# An antibody Fv against a Thermus AhpC/TSA domain protein

The target is an alkyl hydroperoxide reductase subunit C/thiol specific antioxidant domain-containing protein from Thermus, possibly just one domain of it. The site spans helices, strands and loops, mixing hydrophobic side chains with polar and charged ones. All structures and outcomes here are computed, so read every effect on binding as a prediction.

Target sequence: MVSLRKPLPPYALHTPGGQRVYLPDLKGKILVLLRDPGMAQALATRQEELSALEAQAFFLSQEARESPLPLLLDREGNLIQAIPHQGTLIADPFLEVYHLGPVKDVEELLDWVRFVGGQCPECVLPEAEWL

Starting Fv: VH: EVQLVQSGAEVKKPGESLKISCKGSGYDFAYFYIGWVRQMPGKGLEWMGYILPEKGLTRYSEKFKVQVTISADKSISTAYLQWSSLKASDTAMYYCARIKIGFFTDLIFDVWGQGTLVTVSS VL: DIVMTQTPLSLSVTPGQPASISCRSSQSLLYGSFYNGLHWYLQKPGQSPQLLIYEASNRASGVPDRFSGSGSGTDFTLKISRVEAEDVGVYYCMQADLSQATFGQGTKVEIK

Structure prediction before any mutation:
């Protein structure tokens, strides 16, 4: 179950090309999942800002489609059902869910990303790169 | 169907200015990056830079950043590549391409224009 | 900058025979333990480049299944199981991010 202040379950997703993406493989950056095409378009223009915040954003869909954001396919629907239509999921680098629901606009979304980044500054450093 | 249509071939003299165009259709033009690629006669592909038309945000390769200007007019779904003073060494084929953002800010040039041949000779 | 090195630079193939092109990057293109940011383009004679393979191994729409991509990290391979006349052209590998992009030198494939 997807729940606030809990880690995301280890769902398996896919790229449009069919490559499996195991959700724990996305640890290390702030994770943003969107279902709203309008928000996805607005956020797609903020890629350098997301990168500077150590965040990644994906459009979540059950089937392939055109999108200016990278697409993650949830063919089973387990994750996408947990996110309301036009809703946004934001998780920290350990995939703990900080926000699940509507966001007014891209500025509020980015405010959430900044807030999450401030909760654990060490979480946005790639721990594996220090080995 | 996603398409990029470029302006026609140009024959110019050194020192003249030039602006070539790339018109996108079949998608939401302003929200995808457009890249420019040069191919000198008999040579390979060289990335020149890109623009995000919605914001007018540009990035140039170090080789080209003082030699060309990349711009866009999102109201007519068109990107531009411009020289203020052409040189004979600017003789090349120029392509525009739509860019999709992949994972980890990877870039994929998924749809290409037909190319614009620019010939600069005395 | 990331250097992309293709071998061979030229390849003459008898129709129906296999072809293989290598691309080597100066830095790993494997991101997040699963994502390879390496793409292949084909430029047929007199045409613009077209996306052939993306993310190392995924065929672009309309690309026949005789084309396959493989590899990870720094070493990538494009294979054509049986070369046809329409496959002639120059093949380029490429990597890119928001700050830079580089193509390999290109591999010219011809029918002999």
């Amino acid at each position: 179950m997807v729940s606030l202040r809990k880690p995301l379950p280890p769902y398996a997703l896919h790229t449009p090309g069919g490559q499996r993406v195991y959700l724990p493989d996305l640890k290390g950056k702030i994770l943003v999942l969107l279902r709203d095409p309008g928000m996805a378009q607005a956020l797609a223009t903020r890629q350098e800002e997301l990168s500077a915040l150590e965040a990644q954003a994906f459009f979540l869909s059950q089937e392939a489609r055109e999108s200016p954001l990278p697409l993650l396919l949830d063919r089973e629907g387990n994750l996408i059902q947990a996110i309301p239509h036009q809703g946004t999921l934001i998780a920290d680098p350990f995939l703990e869910v900080y926000h699940l629901g509507p966001v007014k606009d891209v500025e509020e979304l980015l405010d959430w990303v900044r807030f999450v980044g401030g909760q654990c500054p060490e979480c946005v450093l790639p721990e594996a790169e220090w080995l | 169907e996603v398409q990029l249509v470029q302006s026609g071939a140009e024959v110019k003299k050194p020192g003249e200015s030039l602006k070539i165009s790339c018109k996108g259709s079949g998608y939401d033009f302003a929200y995808f990056y457009i890249g420019w690629v040069r191919q000198m006669p008999g040579k390979g592909l060289e990335w020149m830079g890109y623009i995000l038309p919605e914001k007018g945000l540009t990035r140039y390769s170090e080789k080209f950043k003082v030699q060309v200007t990349i711009s866009a007019d999102k109201s007519i779904s068109t990107a531009y590549l411009q020289w203020s003073s052409l040189k004979a060494s600017d003789t090349a084929m120029y392509y525009c391409a739509r860019i999709k953002i992949g994972f980890f800010t990877d870039l994929i040039f998924d749809v290409w224009g037909q190319g614009t041949l620019v010939t600069v000779s005395s | 900058d990331i250097v992309m090195t293709q071998t061979p630079l030229s390849l003459s193939v008898t129709p129906g025979q296999p072809a293989s092109i290598s691309c080597r990057s100066s830095q790993s293109l494997l991101y997040g333990s699963f994502y390879n940011g390496l793409h292949w383009y084909l430029q047929k004679p007199g045409q613009s480049p077209q996306l052939l393979i993306y993310e190392a191994s995924n065929r672009a729409s309309g690309v026949p299944d005789r084309f396959s991509g493989s590899g990870s990290g720094t070493d990538f391979t494009l294979k054509i199981s049986r070369v046809e006349a329409e496959d002639v052209g120059v093949y380029y590998c490429m990597q890119a991010d928001l700050s830079q992009a580089t193509f390999g030198q290109g591999t010219k494939v011809e029918i002999k």

Numbering runs sequentially along each chain rather than following an antibody scheme. Binder residues are marked VH or VL.

## The VH loops and the surface around target Thr45 and Pro70

The first design is VH D28N+Y31H, in CDR-H1. At the start, VH Asp28 hydrogen-bonds to target Gln41, and VH Tyr31 lies against Gln41 and Thr45 on a target helix. The pair is predicted to weaken binding sharply. No reliable bound arrangement emerges, so there are no new contacts to inspect. A smaller, more polar ring may cover the helix poorly, but the two effects cannot be separated.

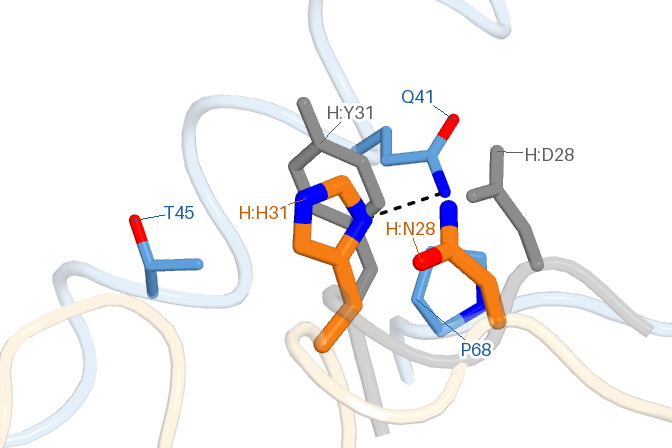
VH D28N+Y31H near target Gln41, Thr45 and Pro68, with old side chains gray, new ones orange and target residues blue. The close-ups each come from a single predicted structure, whose polar contacts are dashed; the text goes by what most predictions agree on, which may be fewer bonds.

In CDR-H3 comes VH I101L+F103E. VH Ile101 touches target Gln47 and Pro70, while VH Phe103 sits among target Thr15, Val21, Phe58, Pro70 and Leu72. This is a far poorer predicted binder, and it cannot be placed on the target with confidence. I suspect the cost of putting a carboxylate in a largely hydrophobic patch, although leucine's different branching could contribute.

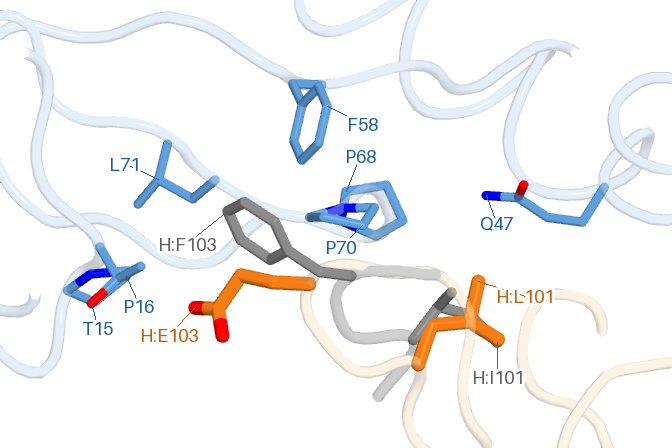
VH I101L+F103E with target Thr15, Gln47, Phe58 and Pro70.

VH L52T replaces a CDR-H2 leucine that rests on target Thr45. The modelled interface deteriorates. The threonine only grazes target Thr45 and Glu48. VH Tyr50 gains a hydrogen bond to target Glu48, but VH Phe32 loses target Ser67 and VL Asn58 loses target Gly17. Threonine is probably too short to fill the leucine's space against the helix.

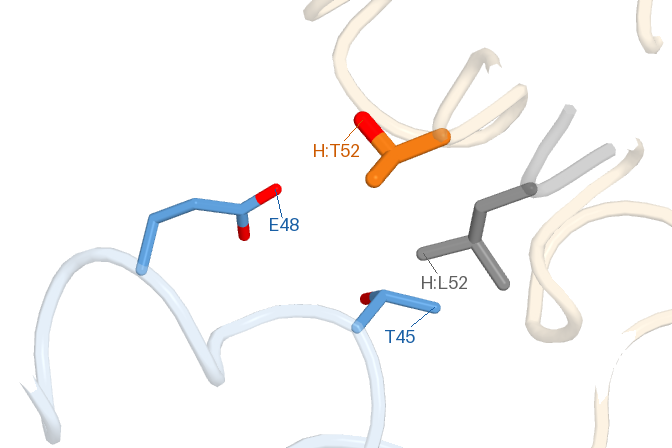
VH L52T beside target Thr45 and Glu48.

VH I101A + VL L98R alters two neighbours of target Gln47: VH Ile101, which also meets target Pro70, and VL Leu98 in CDR-L3, which also meets target Glu48. The combination is computed to be strongly unfavorable and gives no trustworthy complex. Arginine might seem a natural partner for glutamate, but giving up two aliphatic side chains plausibly costs more than any attraction repays.

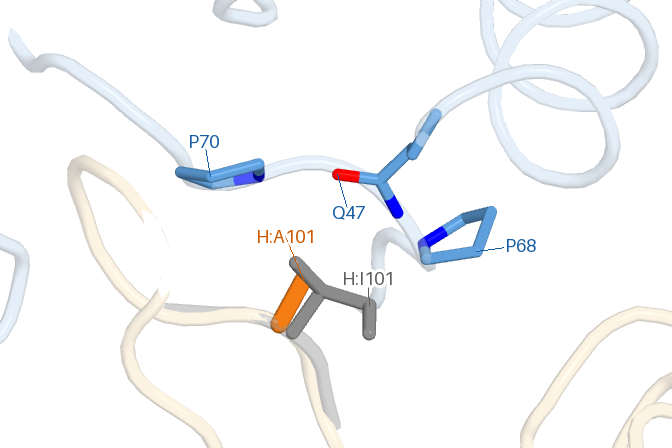
VH I101A with target Gln47, Pro68 and Pro70.

Back in CDR-H1, VH F32H changes a ring that lies on the target loop at Ser67 and Pro68. This single replacement is predicted to impair binding severely, leaving the binding mode uncertain. Proline packs well against aromatic faces, and the smaller, more polar imidazole is likely an inadequate substitute here. The starting Fv remains the incumbent.

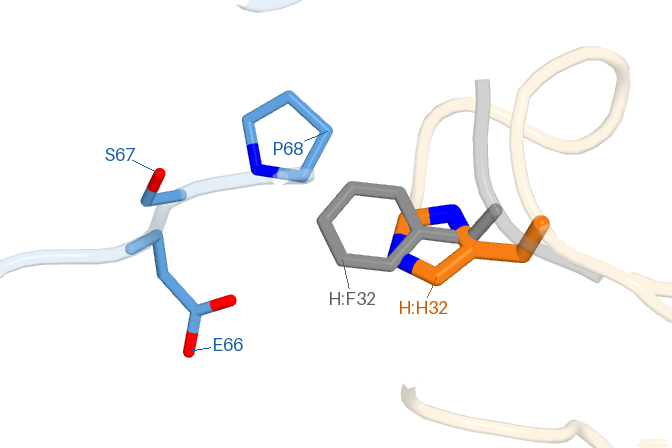
VH F32H beside target Glu66, Ser67 and Pro68.

VH D28S+K100Q replaces the aspartate bonded to target Gln41 and a CDR-H3 lysine that merely brushes target Glu66 and Ser67. Together they are predicted to strengthen binding, and this design becomes the incumbent. VH Ser28 keeps the bond to target Gln41, and VH Gln100 adds one to the backbone of target Ser67. Trading a loose contact for a defined hydrogen bond may explain the gain, though neither replacement is tested alone.

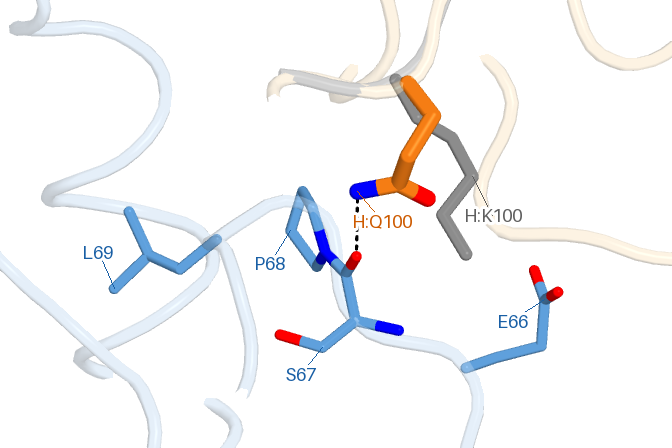
VH K100Q along the target loop from Glu66 to Leu69.

## CDR-H2 and the aromatic contacts

VH E54N + VL F34Q involves two separate patches. VH Glu54 leans on target Thr45. VL Phe34, in CDR-L1, covers target Val21, Asp25 and Leu26 and makes a backbone hydrogen bond to target Gln19. Predicted binding is essentially unchanged, so the incumbent stays.

VH Asn54 still meets target Thr45, while VL Gln34 exchanges the old contacts for a bond to the backbone of target Arg20. The backbone bond to target Gln56 passes from VH Phe104 to VH Phe103, which loses target Pro70. VH Phe104 reaches target Leu26, and VL Ser33 gains a backbone bond to target Asp25. These gains and losses seem to cancel.

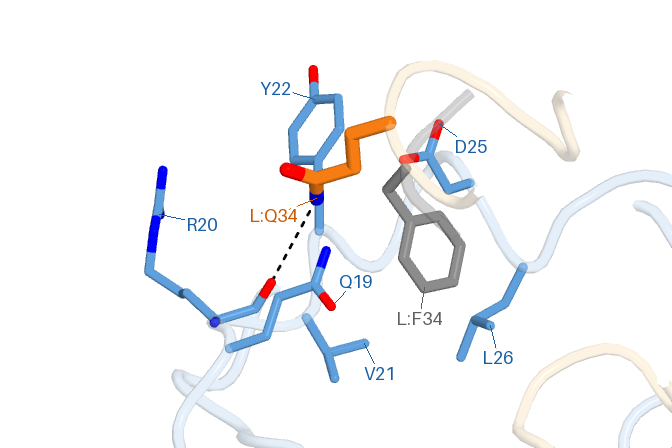
VL F34Q among target Gln19, Arg20, Val21, Asp25 and Leu26.

VH L52F+K55S changes two residues in contact with target Thr45, the lysine also lying near the like charge of target Arg46. The result is a much poorer predicted binder with no dependable bound structure. Removing the charge ought to ease repulsion, so my guess is that phenylalanine is too bulky. With the threonine result, that suggests a position sized for leucine, although the serine may share the blame.

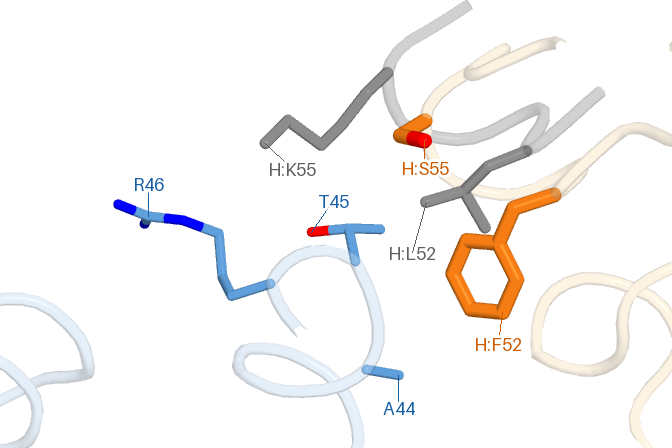
VH L52F+K55S near target Ala44, Thr45 and Arg46.

In VH I101F+F104S, the isoleucine touching target Gln47 and Pro70 is replaced along with VH Phe104, which holds target Gln56 through packing and a backbone bond. This is computed to be unfavorable. VH Phe101 retains both contacts, but VH Ser104 only skims the surface. VH Gln100 also loses its bond to target Ser67, and VH Phe103 slips off target Thr15 and Pro70. Redistributing bulk apparently disturbs how CDR-H3 sits.

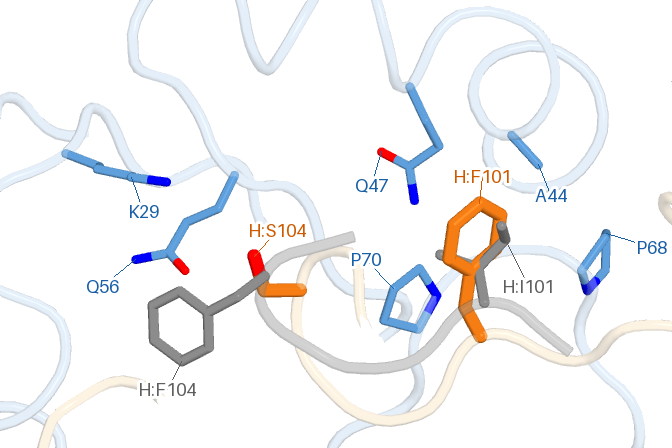
VH I101F+F104S with target Lys29, Gln47, Gln56 and Pro70.

VH F32Y+K55N revisits the ring on target Ser67 and Pro68, and the lysine beside target Thr45 and Arg46. The modelled interface improves, and both replacements are carried forward. VH Tyr32 preserves the loop packing, while VH Asn55 has only slight contact with target Thr45. Keeping a six-membered ring while relieving repulsion from target Arg46 is a reasonable explanation, but the credit belongs to the pair.

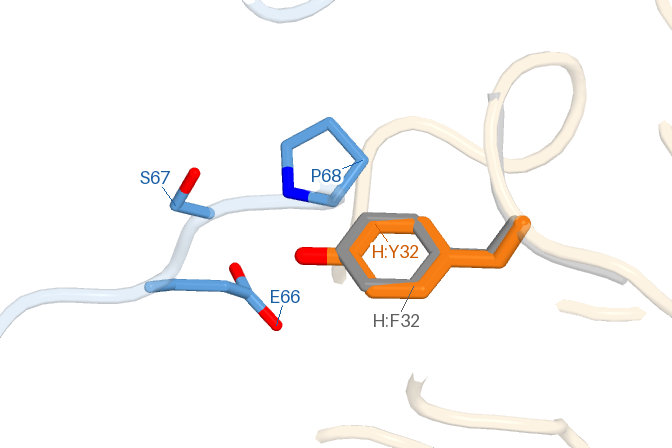
VH F32Y beside target Glu66, Ser67 and Pro68.

## Around the target's acidic residues and the VL loops

VH R59N + VL S33N replaces two partners of carboxylates: VH Arg59 forms a salt bridge with target Glu48, and in this incumbent VL Ser33 hydrogen-bonds to target Asp25. The change is predicted to weaken binding. Neither asparagine holds a stable target contact. The lost salt bridge is a likely cause, since asparagine has neither arginine's reach nor its charge, though the lost hydrogen bond may matter too.

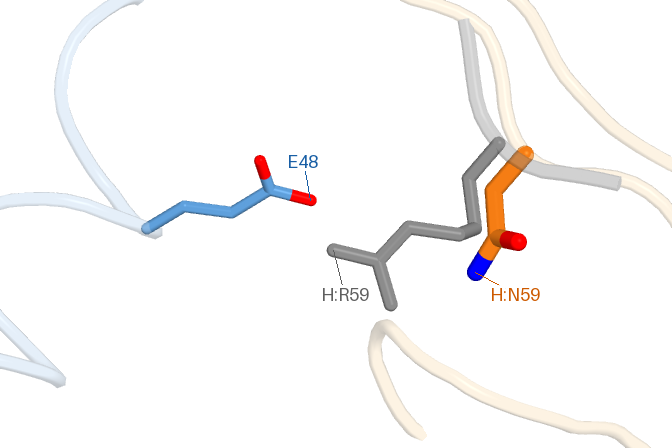
VH R59N and target Glu48.

VL A96M enlarges a CDR-L3 residue that has no persistent contact with the target. It is computed to be favorable and joins the incumbent. The methionine makes no steady contact either, yet CDR-H3 gains some: VH Gln100 bonds to the backbone of target Pro68, VH Ile101 reaches target Ala44, and VH Phe104 meets target Lys29. The effect is presumably indirect, perhaps through packing within the Fv that supports that loop.

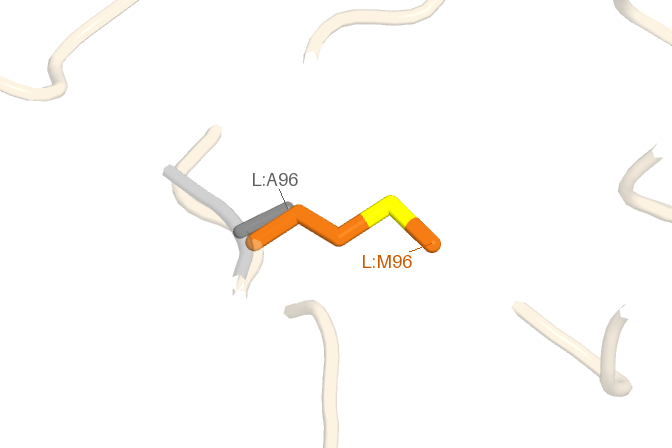
VL A96M, with no target residue close enough to draw.

VL S33K puts a lysine in place of a serine that now only grazes target Asp25. The predicted effect is neutral, and the serine stays. The lysine finds no lasting partner, so a nearby acid seems insufficient to secure this flexible side chain.

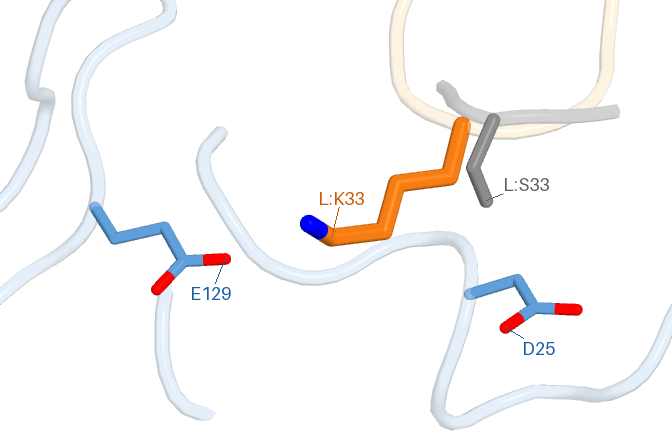
VL S33K with target Asp25 and Glu129.

## CDR-H1 between helix and loop

VH Y31F+Y32K changes adjacent tyrosines. In the incumbent, VH Tyr31 contacts target Gln41, Thr45 and Pro68. VH Tyr32 lies on target Ser67 and Pro68 and by now hydrogen-bonds to target Glu66 and the Ser67 backbone. The pair is predicted to impair binding greatly.

VH Phe31 keeps the helix contacts but not target Pro68, and VH Lys32 disengages. Also gone are the bonds from VH Ser28 to target Gln41 and from VH Gln100 to target Pro68, along with the salt bridge between VH Arg98 and target Glu66. Losing the ring at VH position 32 is the likelier cause given the histidine result, though this design does not isolate it.

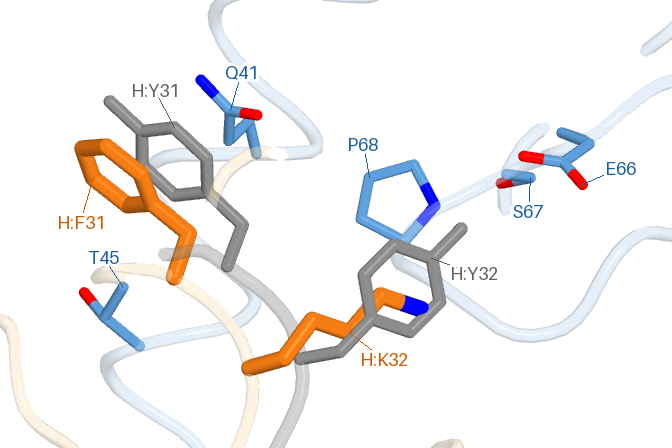
VH Y31F+Y32K with target Gln41, Thr45, Glu66, Ser67 and Pro68.

## The interface as a whole

The best design carries VH D28S+F32Y+K55N+K100Q and VL A96M. It is a far better predicted binder than the start, with a confidently modelled interface.

Final Fv: VH: EVQLVQSGAEVKKPGESLKISCKGSGYSFAYYYIGWVRQMPGKGLEWMGYILPENGLTRYSEKFKVQVTISADKSISTAYLQWSSLKASDTAMYYCARIQIGFFTDLIFDVWGQGTLVTVSS VL: DIVMTQTPLSLSVTPGQPASISCRSSQSLLYGSFYNGLHWYLQKPGQSPQLLIYEASNRASGVPDRFSGSGSGTDFTLKISRVEAEDVGVYYCMQMDLSQATFGQGTKVEIK

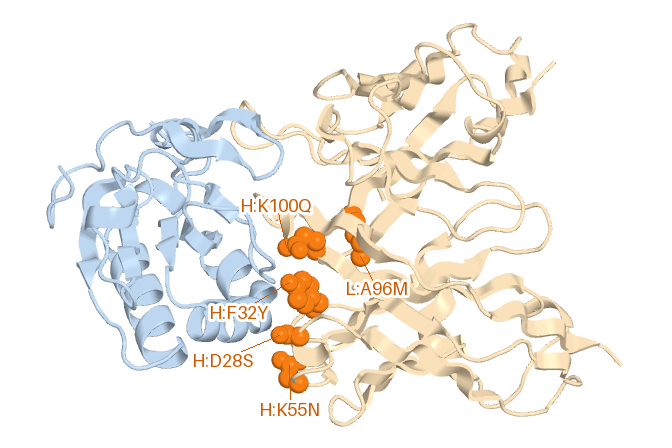
The final complex, with the target pale blue, the binder pale orange and side chains that differ from the start as orange spheres.

The predictions favor a hydrophobic CDR-H3, with VH Phe103 in the patch around target Phe58, VH Ile101 against target Gln47 and Pro70, and VH Phe104 on target Gln56, although these positions are only ever varied in paired replacements. VL Met96 appears to help indirectly. The target loop from Glu66 to Pro68 is best served by tyrosine or phenylalanine at VH position 32, a backbone hydrogen-bond partner such as VH Gln100, and the positive charge of VH Arg98.

Along the target helix, the models favor a hydrogen-bonding residue at VH position 28, the ring of VH Tyr31, medium-sized aliphatics at VH Leu52 and VL Leu98, and VH Arg59 opposite target Glu48. VL positions 33 and 34 look more tolerant. The predictions argue against charge in the hydrophobic patch, histidine or lysine at VH position 32, resizing VH Leu52 and, more tentatively, a positive charge beside target Arg46.